The target was an NfeD-like C-terminal domain-containing protein from Cyanobacteriota, and the sequence used may represent a single domain of it.

Target sequence: MTNTLATPKRITLFDHPGIAEVVRVISSTERGRVKFKASFWPARFYHPSQSDDCVLPTEQVTVVGIDGITLLVMPIHASAQIA

The binding site spanned several strands and their adjoining loops, and the starting design was a three-helix minibinder of 64 residues.

Starting binder sequence: SSKKVDIDKIVKKFVDAIKNGAKEGEALAEIFSELAKEVPEEQQDELLDKFEEAYEKVIAEQES

Computed backbone of the complex, before any changes:
Amino acid sequence: MTNTLATPKRITLFDHPGIAEVVRVISSTERGRVKFKASFWPARFYHPSQSDDCVLPTEQVTVVGIDGITLLVMPIHASAQIA
Amino acid sequence: SSKKVDIDKIVKKFVDAIKNGAKEGEALAEIFSELAKEVPEEQQDELLDKFEEAYEKVIAEQES
Repeated sequence: MTNTLATPKRITLFDHPGIAEVVRVISSTERGRVKFKASFWPARFYHPSQSDDCVLPTEQVTVVGIDGITLLVMPIHASAQIA
Repeated sequence: SSKKVDIDKIVKKFVDAIKNGAKEGEALAEIFSELAKEVPEEQQDELLDKFEEAYEKVIAEQES
């Protein structure tokens, strides 16, 4: 069997990523909480297995999508070579 | 006080919206955001805890 689509996905990726402020630490193993569009949201990394780093309260993240009510985020400075 | 919002009422609206089809994606995010705007920032932690609990319970019932 080569089928990789056994279950419906719930993840929606946004066409236009947003910016959110972390208010509760986000780690590779634990969801955190961010402030995004004047509301608070649970948040987790979109790629949790790629880094052991955390994003701390007051830091910013890029909001790339959503899974249920949990925002999917990425570190904002993943490629800081531009400008 | 008149500034505090009835969290249970807001959570009930959220549950009703999920059961009526706003289960995922942008539809869910939009309903969540609209309801969260009715709640003062000081009540947001309580709201989010109850939203997460309610969402997981409803989705689990539908996927069982």

The site combined aromatic residues, including F40 and W41, with basic ones such as R31, R33 and K35, and a loop bearing G68 and I69. Initially, binder A29, F32 and S33 lay against target W41, while binder E41 and D45 formed salt bridges with target K35 and R33, respectively. All structures and changes in binding described here were computed, and none was measured. Each variant was compared with the parent, the best design up to that point.

## Variant 1: S2N+A29F

S2N+A29F was predicted to be beneficial. Binder A29, in helix 2, had packed only against target W41, whereas the phenylalanine also reached target F14, F36, K37 and I66. Hydrogen bonds involving the backbone also appeared from binder Q44 to target F40 and from binder D45 to target R33. Position 2 made no lasting contact in either form, so the ring filling a largely hydrophobic patch was the likelier cause, although it was not tested alone. This variant became the parent.

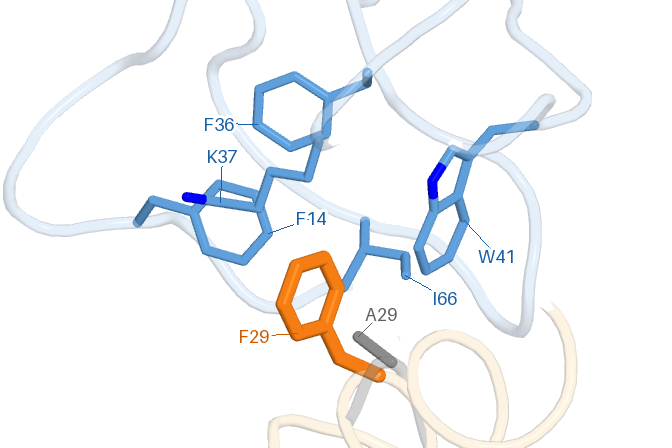
A29F among target F14, F36, K37, W41 and I66, with the old side chain in gray, the new one in orange and target residues in blue. Dashes in these pictures mark polar contacts in a single prediction; the description keeps to bonds found in a majority of the models.

## Variant 2: E56D+I59R

The calculation disfavored E56D+I59R. Neither helix 3 position had engaged the target steadily. The new aspartate grazed target R31, while the arginine came close to target R10, where like charges probably repelled. Binder F32 and E52 also lost their packing against target I69. The parent was retained.

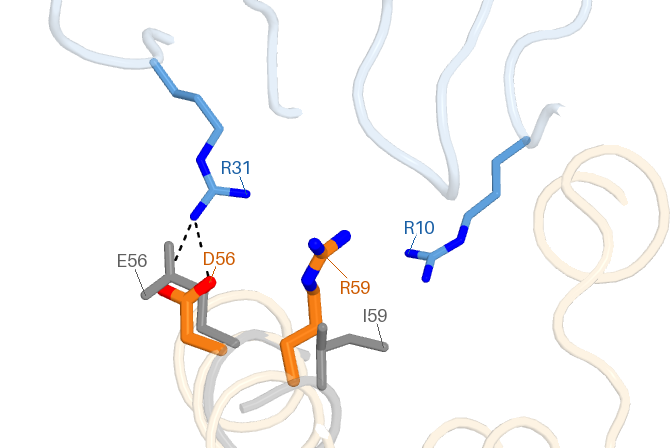
I59R and E56D near target R10 and R31, with the old binder superimposed on the new pose.

## Variant 3: L28T+D49N+F51M

L28T+D49N+F51M gave a poorer predicted binder and was discarded. Binder L28 had rested on target G68 and I69, which the shorter, more polar threonine scarcely reached. The uncharged N49 lost the salt bridge to target R33, and M51, like F51, only brushed target I69. Binder D45 lost its backbone hydrogen bond to target R33, and binder Y55 its packing on target I69. Reduced packing, the missing charge or both could have been responsible.

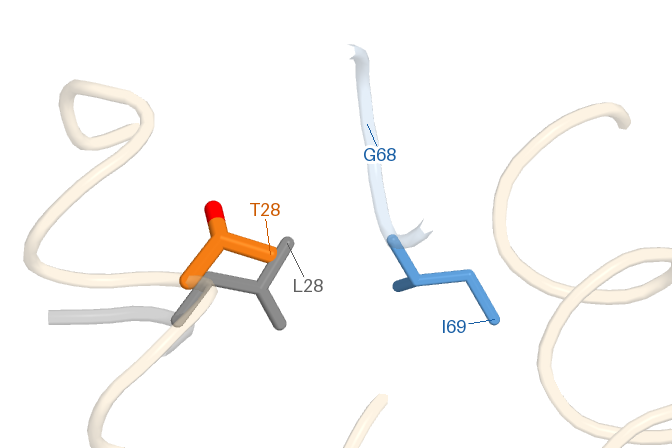
L28T beside target G68 and I69.

## Variant 4: E26L

E26L was predicted to be neutral. The glutamate in helix 2 had no stable partner, whereas leucine packed against target T12 and F14. Binder F32 and E52 meanwhile ceased to pack on target I69, so the gain and the losses may have offset each other. The parent stayed as it was.

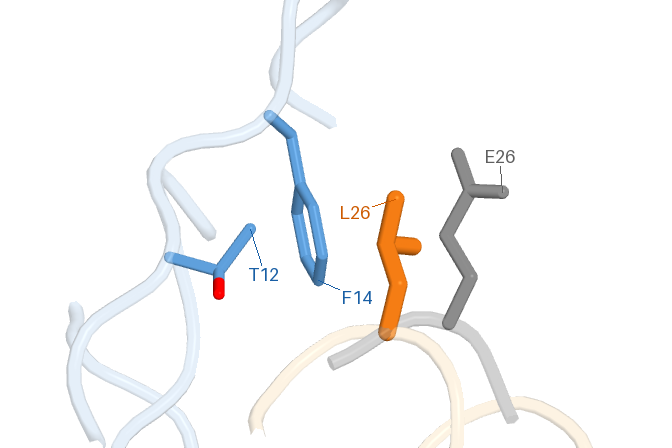
E26L with target T12 and F14.

## Variant 5: F14L+F32H+E41D

By the score, F14L+F32H+E41D was about equal to the parent, which was kept. Binder position 14, in helix 1, gave up a marginal contact with target I69, while binder F51 settled against that residue. H32 preserved the packing on target W41 and I69, and binder D41 kept both the salt bridge to target K35 and the contact with target F40. Replacing a ring with a ring and an acid with an acid apparently conserved the interface.

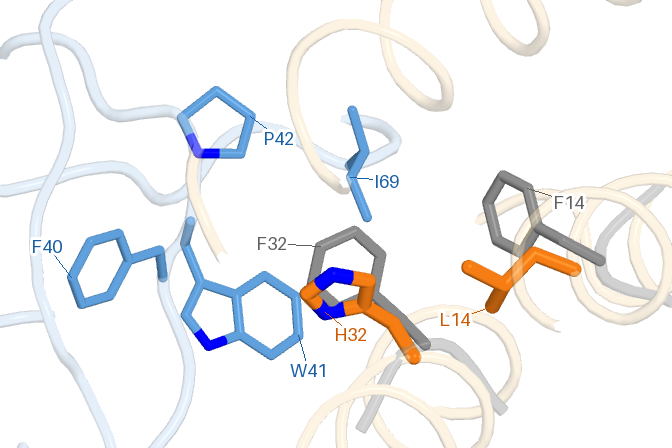
Binder edits F32H and F14L with target F40, W41, P42 and I69.

## Variant 6: E24W+I59Q

The E24W+I59Q variant was predicted to bind more weakly and was set aside. Binder loop residue E24 had only grazed target R10. Tryptophan packed against both R10 and G68 of the target, and binder Q59 made a new, faint contact with R10. Although binder F51 gained packing on target I69, binder F32 lost it, and binder L28 no longer packed on target G68. The bulky indole may have disturbed the fit around this target loop.

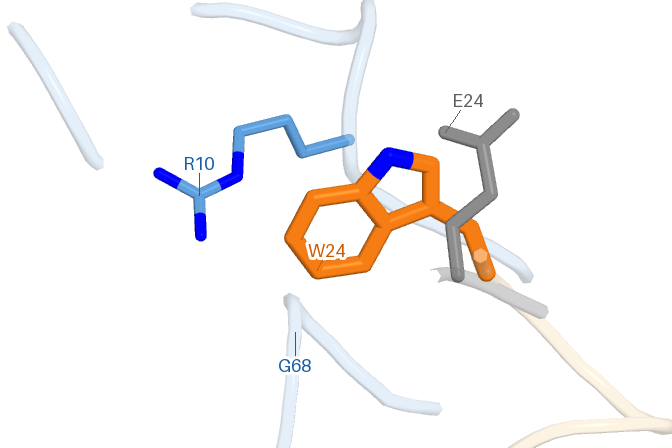
E24W next to target R10 and G68.

## Variant 7: D49K

D49K was predicted to be deleterious and was not adopted. The aspartate in helix 3 had formed a salt bridge with target R33, whereas lysine found no steady partner. The hydrogen bonds from binder Q44 to target F40 and from binder D45 to target R33 disappeared too, as did the packing of binder E52 on target P42. Reversing the charge beside an arginine thus seemed to loosen neighboring interactions as well.

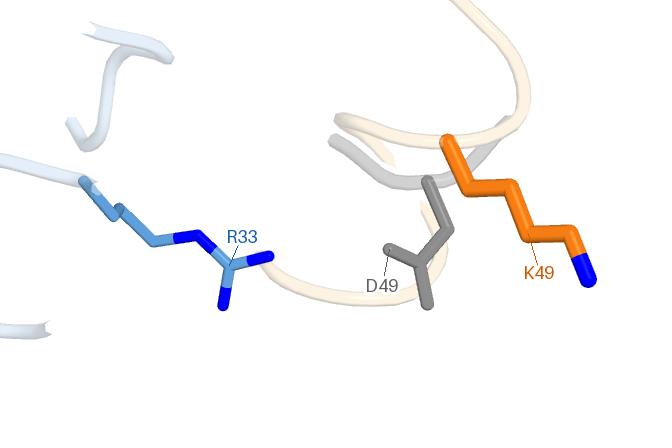
D49K with target R33.

## Variant 8: E52Q

E52Q was inferior by the score, leaving the parent in place. Glutamine retained the packing on target P42 and I69 but lost the salt bridge to target R31. Because the two side chains are nearly the same size, this single edit suggested that the negative charge itself mattered at this point on helix 3.

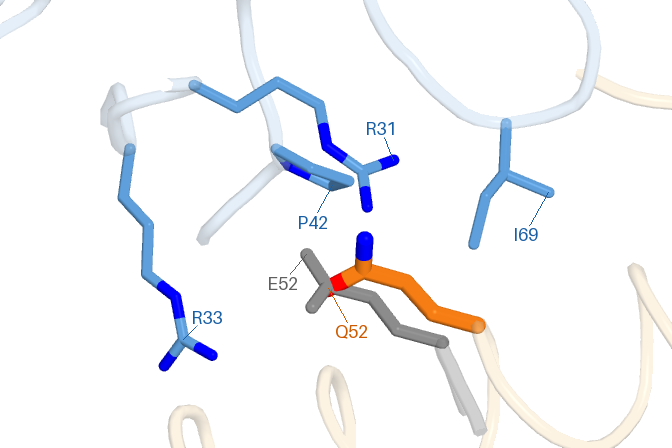
E52Q among target R31, R33, P42 and I69.

## Variant 9: S33T

The calculation favored S33T, and the edit was carried forward. In helix 2, serine had lightly touched target S39 and W41. Threonine kept only the light contact with W41, and binder E52 stopped packing on target I69. These contacts did not explain the improvement.

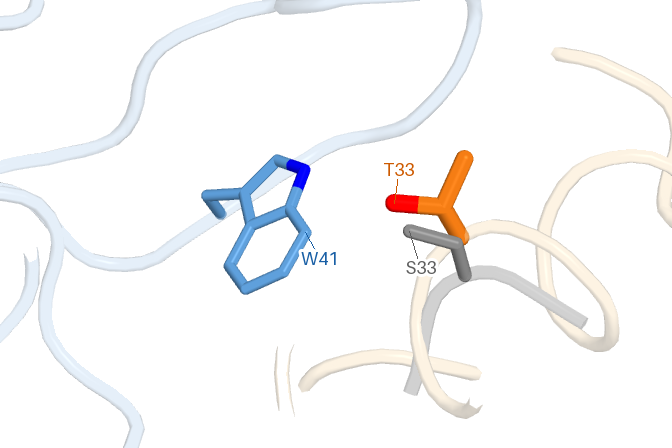
S33T beside target W41.

## Variant 10: E26L+L48V

E26L+L48V left predicted binding essentially unchanged. Binder position 26 exchanged a glancing contact with target T12 for packing on target F14, and binder F29 additionally reached target L71. In helix 3, the shorter V48 stayed against target R33, F40 and P42 but lost W41. The pair alone could not distinguish cancelling effects from negligible ones, and neither edit was kept.

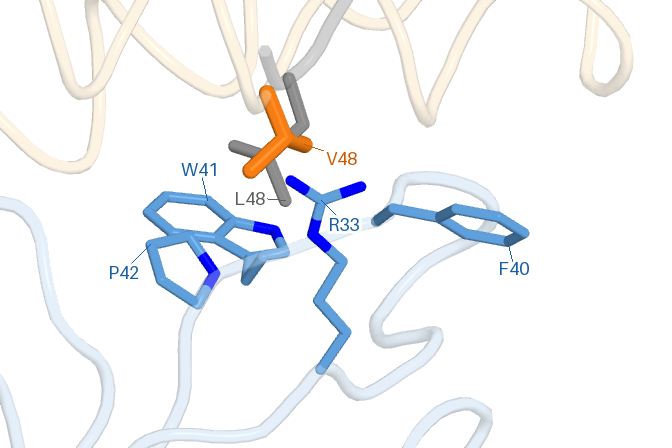
L48V with target R33, F40, W41 and P42.

## Variant 11: L48V

On its own, L48V was predicted to be neutral. Valine again lost target W41 while holding target R33, F40 and P42, so the extra reach of leucine appeared dispensable. This also implied that E26L had contributed little in the preceding variant. The parent kept L48.

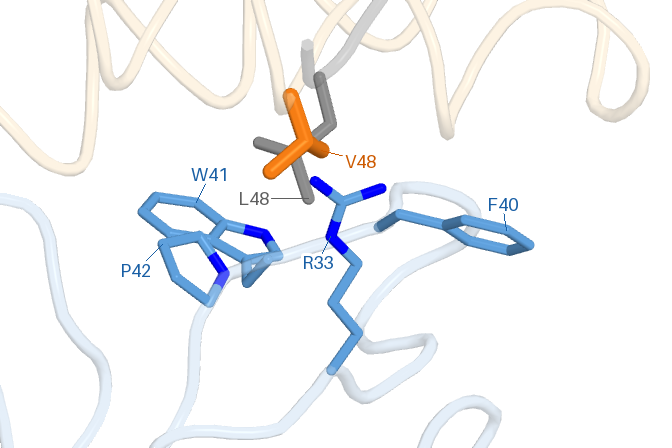
The single edit L48V among target R33, F40, W41 and P42.

## Variant 12: E26L+F32H+S64Q

With E26L+F32H+S64Q, the design was predicted to bind more tightly and became the parent. Binder L26 packed on target F14, and the terminal position 64 remained without a steady contact. Binder H32 kept the packing on target W41, gave up that on I69 and formed a hydrogen bond to the backbone of target F40, which a phenylalanine side chain cannot do. Binder F29 lost its contact with target K37.

The new hydrogen bond was a plausible source of the gain, since it had been absent when H32 appeared in the neutral variant 5. However, both F32H and E26L had previously occurred without benefit, so their value probably depended on context, and no single edit could be credited.

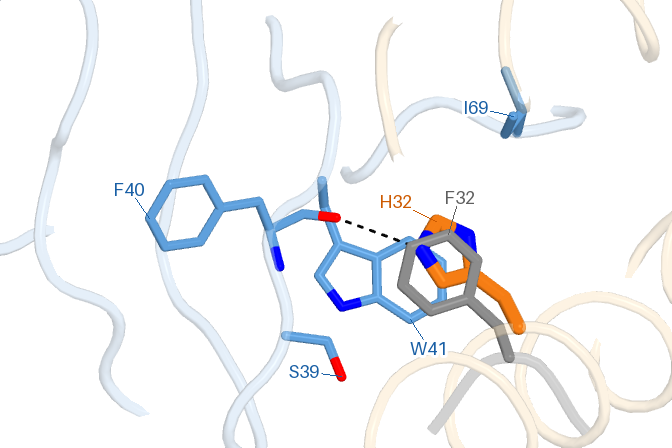
F32H with target S39, F40, W41 and I69.

## Variant 13: E24L+D45E+E63D

E24L+D45E+E63D was a poorer predicted binder than the new parent and was dropped. Binder E24 by now formed a salt bridge with target R10, which leucine could not replace. Binder D45 had held target R33 through a salt bridge and a backbone hydrogen bond. The longer glutamate paired with target R24 instead, while still lying against target F40. Position 63 had no steady contact, so the cost probably arose from releasing target R10, R33 or both.

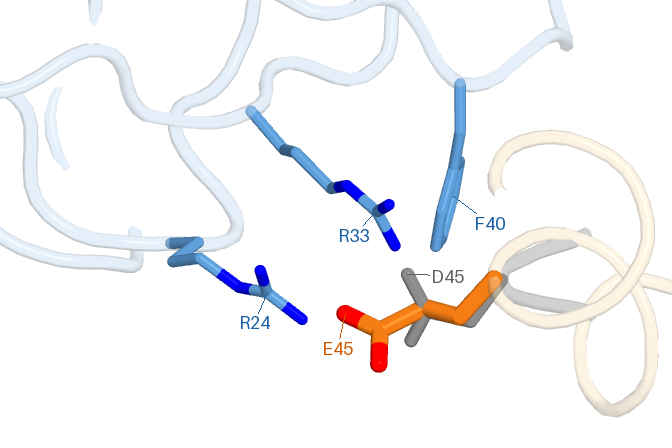
D45E with target R24, R33 and F40.

## Variant 14: G25A+E41D+E63D

The combination G25A+E41D+E63D was disfavored by the calculation, and the parent stood. Binder A25 skimmed target T12 and I66 as glycine had, D41 preserved the contacts with target K35 and F40, and D63 stayed unengaged. Elsewhere, binder F29 regained target K37, while binder L28 lost its packing on target I69. The binder loop may have needed the conformational freedom of glycine, but the contacts offered no clear explanation.

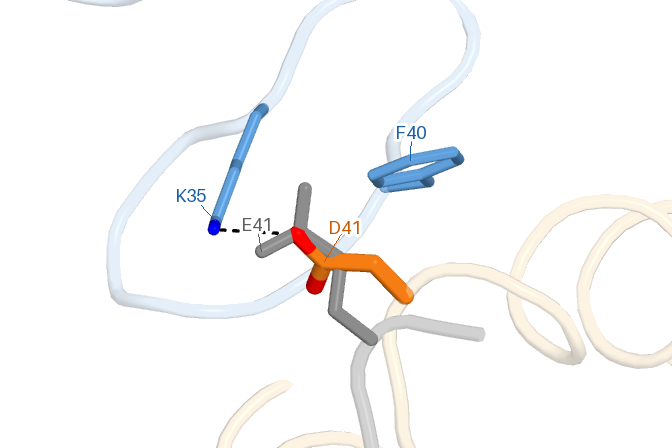
E41D beside target K35 and F40.

## Variant 15: E24D+Q44V

E24D+Q44V was predicted to be strongly deleterious and was rejected. In the parent, binder E24 paired with target R10, and binder Q44 both packed on target F40 and hydrogen-bonded to its backbone. The variant could not be placed reliably on the target, so its contacts were unknown. A valine side chain cannot form that hydrogen bond, and aspartate has a shorter reach than glutamate, but either explanation remained conjecture.

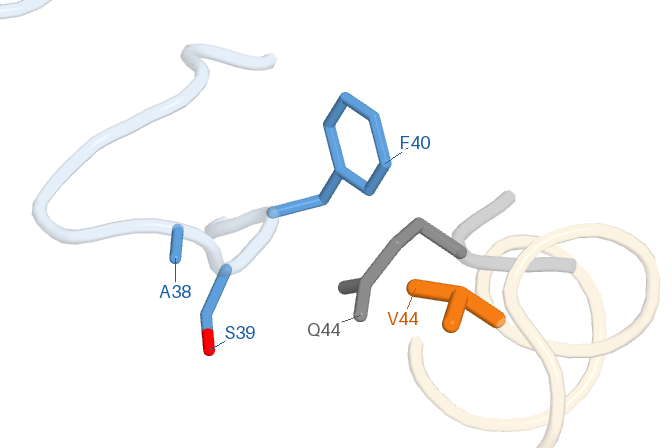
Q44V with target A38, S39 and F40.

## Variant 16: L48V+Y55D+E63V

By the score, L48V+Y55D+E63V was far inferior to the parent, which was retained. Binder Y55 had covered target G68 and I69. Aspartate kept the contact with I69 and gained a salt bridge to target R10, but lost G68. Binder V48 held the same partners as leucine, V63 had none, and binder F29 and E52 gained packing on target K37 and R31, respectively. As L48V had been neutral earlier, exchanging an aromatic ring for a charge beside a nonpolar loop was the most likely cause, although Y55D was not isolated.

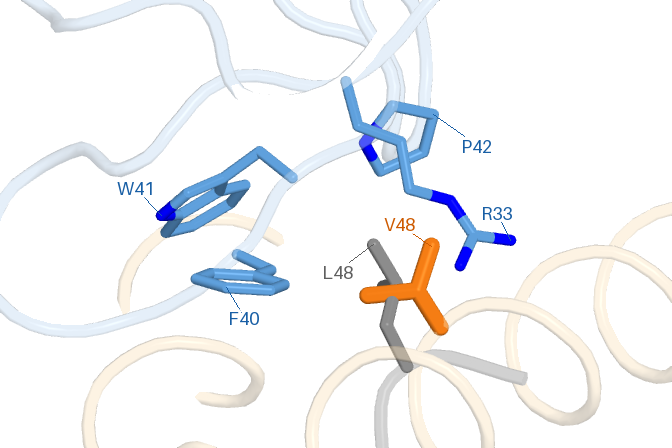
L48V shown against target R33, F40, W41 and P42.

## Variant 17: E24M+L28D+E63R

Weaker binding was predicted for E24M+L28D+E63R, and it was not carried forward. Binder M24 lost the salt bridge to target R10, while R63 brought a positive charge near that same arginine. Binder D28 hardly reached target G68 and I69, where leucine had packed. Binder L26 and F29 also lost target F14, and F29 lost target F36. Both charge pairing and hydrophobic packing appeared to suffer, in unknown proportions.

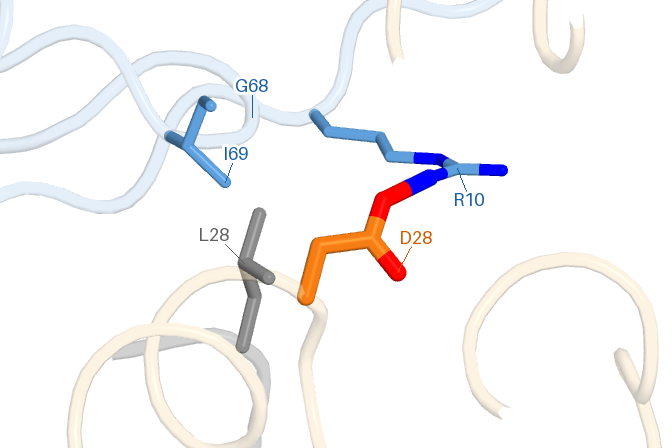
L28D with target R10, G68 and I69.

## The final design and the preferences of the site

The best design overall was variant 12, which carried S2N+E26L+A29F+F32H+S33T+S64Q. It was a far better predicted binder than the starting design, and its interface was modelled with confidence.

Final binder sequence: SNKKVDIDKIVKKFVDAIKNGAKEGLALFEIHTELAKEVPEEQQDELLDKFEEAYEKVIAEQEQ

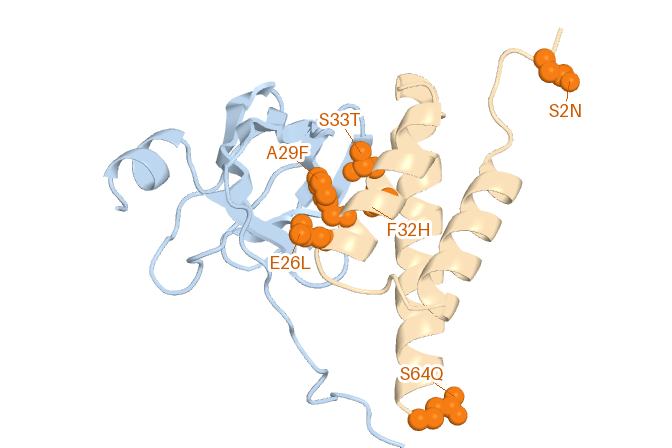
The whole final complex, with the target in pale blue, the binder in pale orange and the side chains that differ from the start as orange spheres.

The predictions favored a binder that covered the nonpolar surface of the site and met its basic residues with acids. In helix 2, this meant a large aromatic side chain at position 29 against target F14, F36, W41 and I66, and a ring at 32 on target W41, with histidine also able to bond to the backbone of target F40. Threonine was preferred to serine at 33 for unclear reasons, while leucine at 26 added contact without a benefit of its own. Binder L28 and Y55 covered target G68 and I69, binder Q44 bonded to the backbone of target F40, and either leucine or valine served at 48.

The favored acids were binder E24 for target R10, glutamate or aspartate at 41 for target K35, D45 and D49 for target R33, and E52 for target R31 and R33. Single edits supported the charges at 49 and 52, whereas most other preferences were inferred from combined edits. The predictions argued against removing these acids, placing positive charges near the target's arginines, putting small polar or charged residues at 28 or 55, crowding position 24 with a bulky ring, or giving up the hydrogen-bonding side chain at 44.